# Mutating a nanobody against a CENP-V/GFA protein

The target is a CENP-V/GFA domain-containing protein from Caulobacterales.

Target sequence: MATHQGGCQCGQVRYTVEVELDNLITCNCSRCGKLGSILAFAPASAFTLQQGGEALTEYRFNTHKISHLFCQTCGIESFGRGVGPGGAEMAAINVRCLDDVDVFALKPHQFDGKSR

Starting nanobody, numbered sequentially along the chain: QVQLQESGGGLVQAGGSLRLSCTASGRISRNYEMGWFRQAPGKDREFVAAIIWSSGLTDNAGSVKGRFTISRDNAKNTVYLQMNSLKPEDTAVYYCAAWDMYEAFFGDYEDYWGQGTQVTVSS

Predicted starting complex, target first:
């Protein structure tokens, strides 16, 4: 288990997160397919937004259960938030936005979100 | 399909401890999160604690933080809830649940629930 730092391109949004990078997904849903995001999941308690909360714009669609958060200046969706059964909160981390990650070395699994 | 069976509930005096167990039948995928929820009479079911099966990362509701600890044993397909410093307010039926994190995040998911185990904390 490792702690990572990440954020948007322009630097306004910064966070730390404890997350494993050994179970990554790409998703073909109408938003994720266009973003090209590579996702890892962590409980909300493992995620700390260090700055830039006021620079985030929230977008929801479909079931409206997912908070897609992108930087209003540079447009990067560096993380999202979701709520599972009974209010269990989680963070979806776009691992492309982590500082110490070689994105070309990642091996994500395909998740068929479009059929959902 | 995942079937869940809880055990370990019972009657305990305030300040005491109990450990709940939940054993899953079938294979727990690395995508799964498992957790505990509780429901007191006349109240909505509420989140207690959860653990990501693959990483072991945990989360606790604020009302039980520092008193309850969730853990897992991959070899036994079992999650545990260690409940310390119990209060009468912790009296409830405790449910074990499992769900696929990715499906839960993207909208439609199937969750699996145990039958529940009663915990009663006397003053």
């Amino acid at each position: 288990m490792a702690t990572h730092q990440g954020g948007c391109q322009c630097g306004q949004v910064r966070y730390t997160v404890e997350v494993e990078l050994d179970n990554l997904i790409t998703c073909n849903c109408s938003r994720c397919g266009k973003l090209g995001s590579i996702l890892a999941f962590a409980p909300a308690s493992a995620f700390t937004l260090q700055q830039g909360g006021e620079a985030l714009t929230e977008y929801r669609f479909n079931t409206h259960k997912i908070s897609h958060l992108f930087c209003q200046t540079c447009g990067i969706e560096s993380f999202g938030r979701g709520v599972g059964p009974g209010g269990a909160e989680m963070a979806a981390i776009n691992v492309r936005c982590l500082d110490d990650v070689d994105v070309f070395a990642l091996k994500p699994h395909q998740f068929d979100g479009k059929s959902r | 399909q995942v079937q869940l069976q809880e055990s370990g509930g019972g009657l305990v005096q305030a300040g005491g401890s109990l450990r709940l167990s939940c054993t899953a039948s079938g294979r727990i995928s690395r995508n799964y999160e498992m957790g505990w929820f509780r429901q007191a009479p006349g109240k909505d079911r509420e989140f207690v604690a959860a653990i990501i099966w693959s990483s072991g990362l945990t989360d606790n509701a604020g009302s039980v933080k520092g008193r309850f600890t969730i853990s897992r044993d991959n070899a036994k397909n079992t999650v545990y809830l260690q409940m310390n410093s119990l209060k009468p307010e912790d009296t409830a039926v405790y449910y074990c649940a499992a769900w696929d994190m990715y499906e839960a995040f993207f909208g439609d998911y199937e969750d699996y629930w145990g039958q529940g185990t009663q915990v009663t904390v006397s003053s």

All structures and binding effects here come from computation rather than measurement.

## Y102W

Problem: What happens when Y102W enlarges an aromatic side chain in the binder's CDR3?

Solution: The mutant is predicted to bind better and becomes the incumbent, the design that subsequent mutations build on. Tryptophan gives up tyrosine's hydrogen bonds to target N23, keeps I25, F41 and F111, and reaches H109. Broader packing apparently outweighs the polar loss.

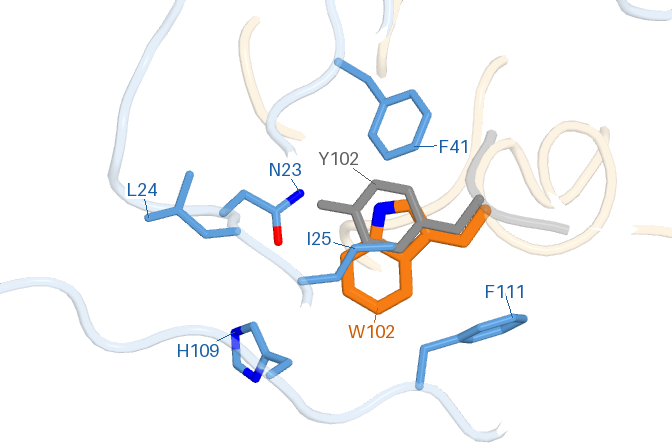
Y102W, with the old side chain gray, the new one orange, and target residues including N23, F41 and H109 blue. Here and below, any dashes link polar atoms that lie close in one sampled model; only those that persist from model to model count as bonds in the text.

## E33M

Problem: E33M removes a charge from CDR1. How does it fare?

Solution: It is predicted to stabilize the complex and is kept. Glutamate only grazes target M90, whereas methionine settles against it, probably a better match for that nonpolar neighbor.

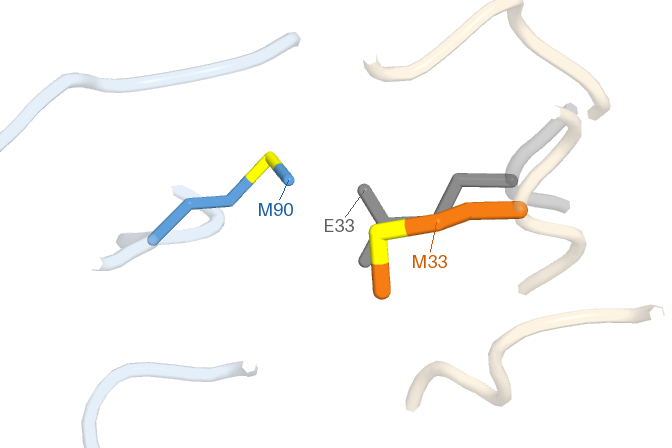
E33M beside target M90.

## E103Y/F105N

Problem: E103Y/F105N adds one ring to CDR3 and removes another. What is the balance?

Solution: The pair ranks lower, so the incumbent stays. Binder Y103 still touches target F111 but loses the salt bridge to R116. Binder N105 retains target F41 while letting go of I66, A92 and G80 through G82. Either loss could be responsible.

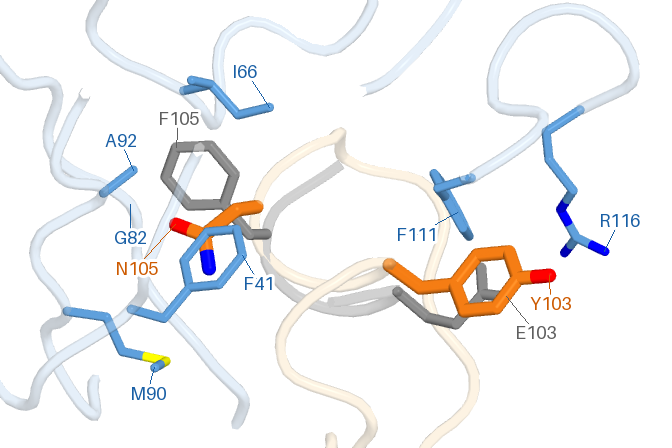
E103Y/F105N with target F41, I66, A92, F111 and R116.

## F106Y

Problem: What does the extra hydroxyl of F106Y do in CDR3?

Solution: The ranking hardly moves, and the incumbent stands. Tyrosine keeps target I25, C27, C32 and F111, exchanging L39 and F41 for I66 in what seems an even trade.

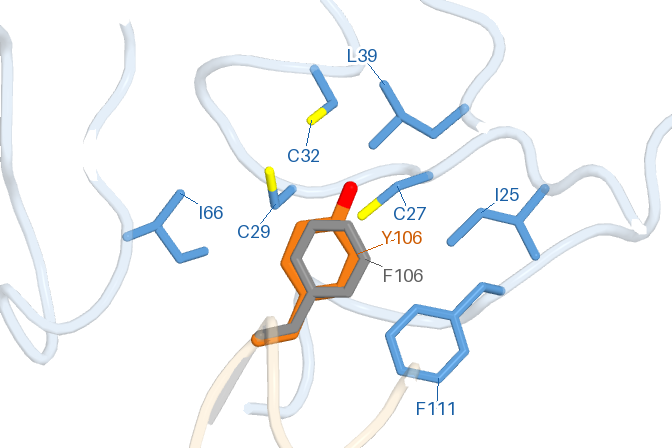
F106Y among target I25, C27, C32, I66 and F111.

## F106V

Problem: And if F106V puts a small, branched side chain there?

Solution: Predicted binding improves, making this the incumbent. Valine keeps target C27 and F111 and gains R116, but leaves I25, C32, L39 and F41. Elsewhere, binder I52 gains target A42, and binder W99 gains target G84 and A88, while some other contacts lapse. Local packing alone does not explain the gain; the smaller residue may let the binder reseat.

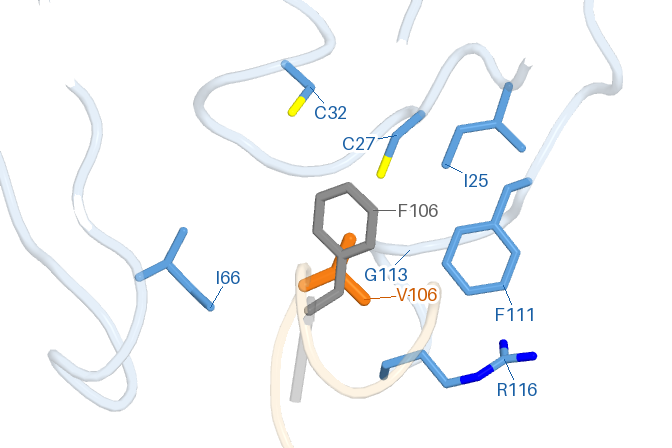
F106V near target C27, F111 and R116.

## D59Y

Problem: How does CDR2 respond when D59Y swaps an acid for an aromatic ring?

Solution: The mutant ranks far lower and is dropped. Aspartate hydrogen-bonds to target S45; tyrosine loses that bond and lies against A42, P43 and A46. Binder I52 also loses target A42 and P43, suggesting that the ring displaces it.

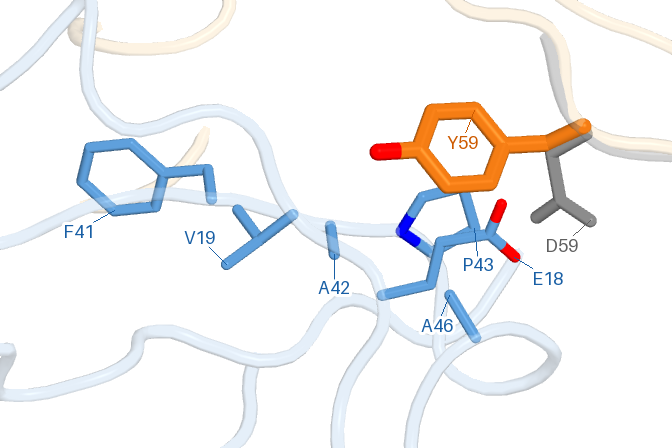
D59Y near target A42, P43 and A46, with the old binder laid onto the new pose.

## Y109H

Problem: Y109H gives CDR3 a smaller, more polar ring. What follows?

Solution: It is predicted to destabilize the complex, so tyrosine remains. Tyrosine rests on target G84 and P85, while histidine finds no lasting contact. Aromatic rings often stack well on proline, and that packing is probably missed.

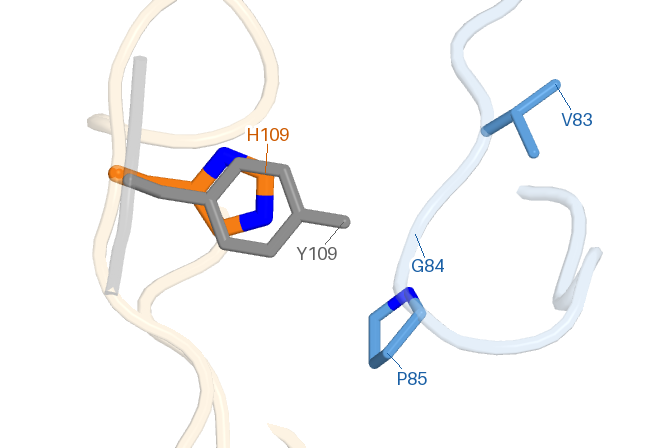
Y109H beside target V83, G84 and P85.

## L57I/D59N

Problem: Where do the conservative CDR2 swaps L57I/D59N land?

Solution: Far below the incumbent, and neither is kept. Binder I57 holds target M1 and P43 but loses E18. Binder N59 still hydrogen-bonds to target S45, though without the charge or the packing there. This mutant alone cannot apportion the damage.

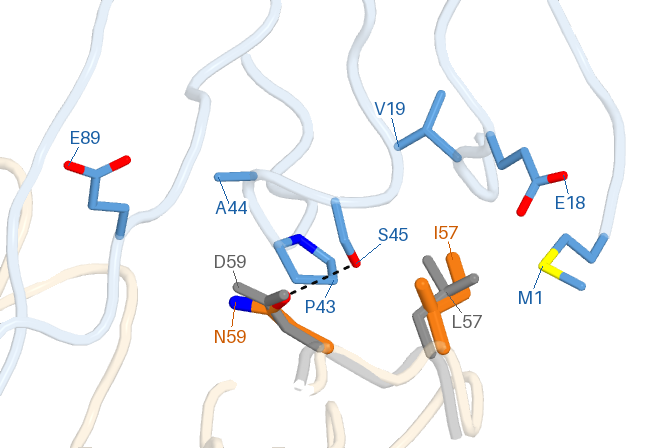
L57I/D59N with target M1, E18, P43 and S45.

## R30K

Problem: What comes of R30K, which exchanges basic residues in CDR1?

Solution: Predicted binding is essentially unchanged, and arginine stays. Lysine still leans on target N23 but lacks the hydrogen bond, which suggests that bond contributes little.

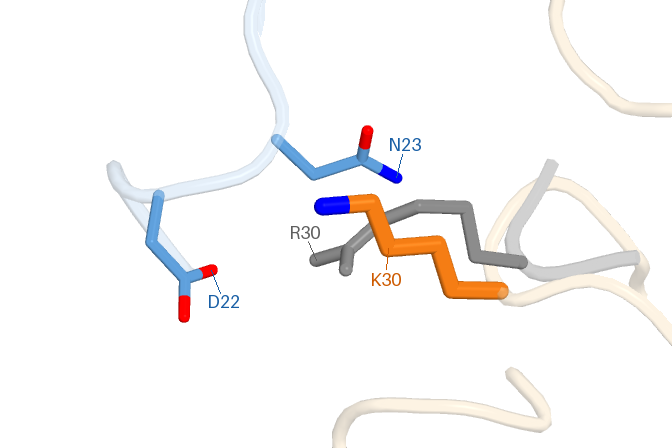
R30K beside target D22 and N23.

## Y109V

Problem: How does Y109V fare, placing a compact hydrophobic residue in CDR3?

Solution: It is predicted to bind worse and is set aside. Like histidine, valine fails to hold target G84 and P85. Hydrophobicity without tyrosine's reach appears insufficient.

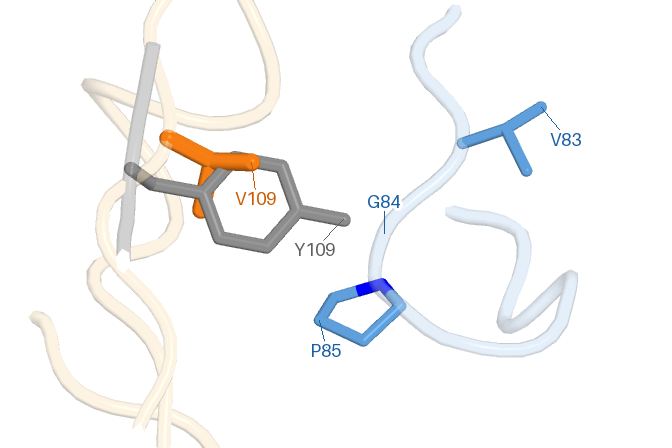
Y109V near target V83, G84 and P85.

## D59E/D111I

Problem: D59E/D111I lengthens an acid in CDR2 and removes one from CDR3. What is the net effect?

Solution: The pair is predicted to stabilize the complex, and both mutations enter the incumbent. Binder E59 keeps the hydrogen bond to target S45 and adds bonds to the backbone of A44 and S45, where a helix begins. Such sites often offer free amide groups to a carboxylate. Binder I111 touches target P85 as aspartate does, but with a nonpolar surface. Either mutation, or both, could supply the gain.

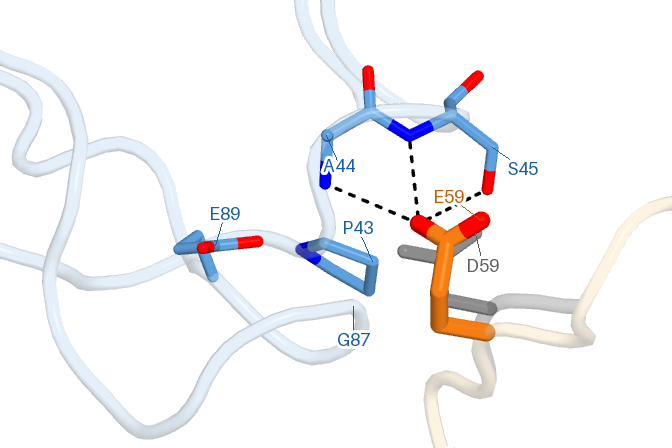
D59E beside target P43, A44 and S45.

## L57I

Problem: What does L57I do by itself in CDR2?

Solution: It is predicted to bind far worse, so leucine stays. Target E18 again drops out while M1 and P43 remain, and binder I52 loses target P43 and M90. Since leucine and isoleucine are isomers, shape is the likely cause. This mutation may also account for the poor showing of L57I/D59N.

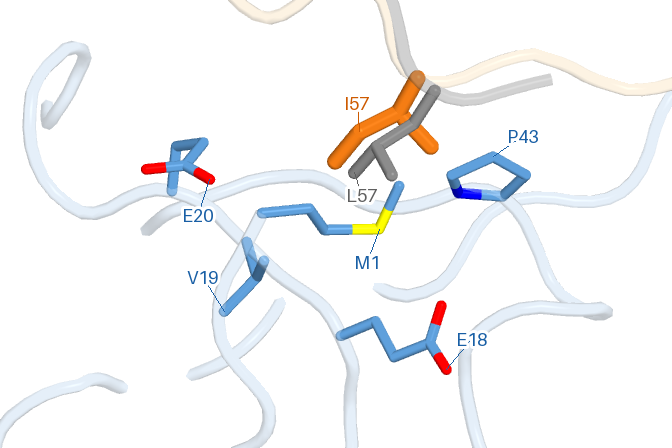
L57I among target M1, E18 and P43.

## L57V

Problem: What about the shorter side chain of L57V?

Solution: This mutant also ranks far lower and is discarded. Valine touches target M1 and P43 but misses E18. Both replacements branch next to the backbone, whereas leucine branches farther out, which seems to suit this surface.

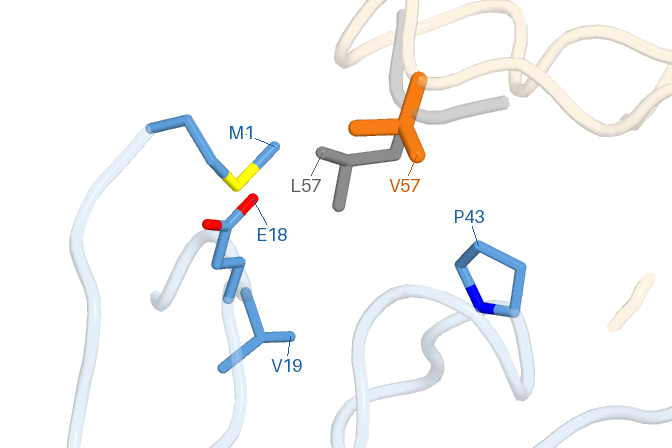
L57V with target M1, E18 and P43.

## F105Y

Problem: F105Y adds a hydroxyl to a CDR3 ring. How does it compare?

Solution: It ranks about level, leaving the incumbent in place. Both rings contact target C32, L39, F41, I66, H68, V83 and A92. This largely hydrophobic pocket seems to accept the hydroxyl without rewarding it.

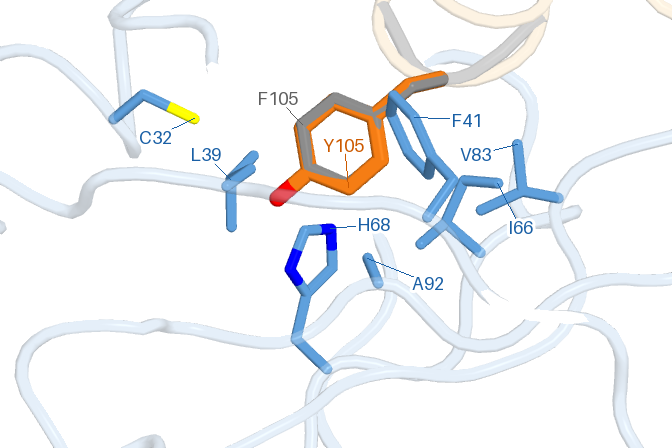
F105Y among target C32, L39, F41, I66, H68, V83 and A92.

## A104W/F105L

Problem: What if A104W/F105L shifts the aromatic bulk one place along CDR3?

Solution: The change is predicted to destabilize the complex greatly and is not adopted. Where alanine only brushes the surface, tryptophan covers target F41, I66, M90 and G82 through G84, and hydrogen-bonds to the V83 backbone. Leucine, however, keeps only target L39 and F41. An underfilled pocket, crowding by tryptophan, or both may be to blame.

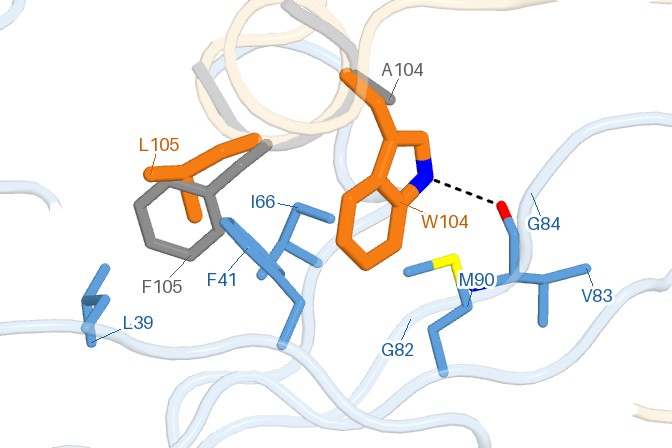
A104W/F105L with target L39, F41, I66, V83 and M90.

## S55Y

Problem: S55Y turns a small CDR2 residue into a large one. What results?

Solution: Predicted binding is much worse, and serine stays. Tyrosine keeps target E20, adds M1 and hydrogen-bonds to the F41 backbone. Meanwhile binder F47 loses target G87, binder I52 loses target M90, and binder E59 loses its bond to target A44. The bulk may disturb the wider fit.

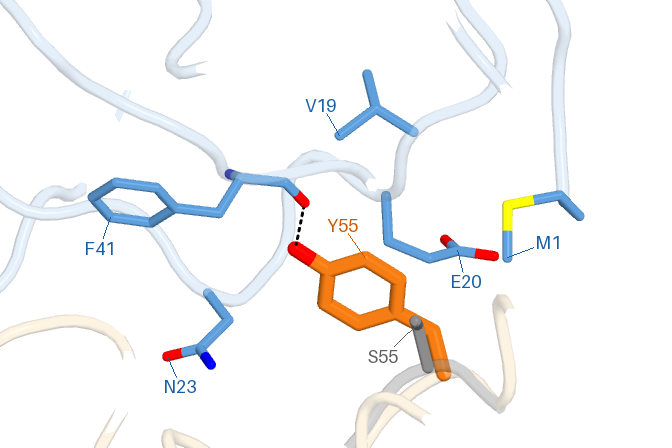
S55Y near target M1, E20 and F41.

## The resulting design

The best design carries E33M/D59E/Y102W/F106V/D111I. It ranks far higher than the start, and its interface is predicted with confidence.

Final sequence: QVQLQESGGGLVQAGGSLRLSCTASGRISRNYMMGWFRQAPGKDREFVAAIIWSSGLTENAGSVKGRFTISRDNAKNTVYLQMNSLKPEDTAVYYCAAWDMWEAFVGDYEIYWGQGTQVTVSS

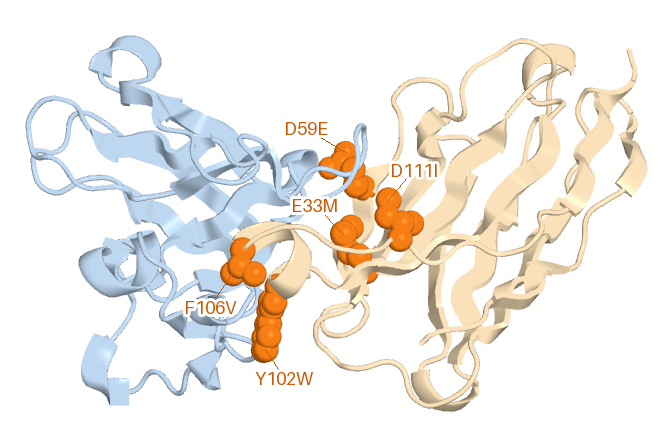
The whole final complex, with the target pale blue, the binder pale orange and side chains that differ from the start as orange spheres.

## What this target wants from a binder

In CDR3, the predictions favor tryptophan at 102 against target I25, F41, H109 and F111, and phenylalanine or tyrosine at 105 in the pocket around target F41 and I66. At 106, valine ranks above the aromatic options. Binder Y109 covers target G84 and P85, with binder W99 and I111 also meeting that proline. Binder E103 pairs with target R116, although its contribution is not isolated.

In CDR1 and CDR2, they favor methionine at 33 against target M90, a small serine at 55, and leucine at 57 reaching target E18. At 59 they favor an acid bonded to target S45, with glutamate ranking best in the company of binder I111.

The predictions argue against tyrosine at 55 or 59, isoleucine or valine at 57, and smaller residues at 109. Removing the ring at 105 also looks costly, though that evidence comes only from paired mutations.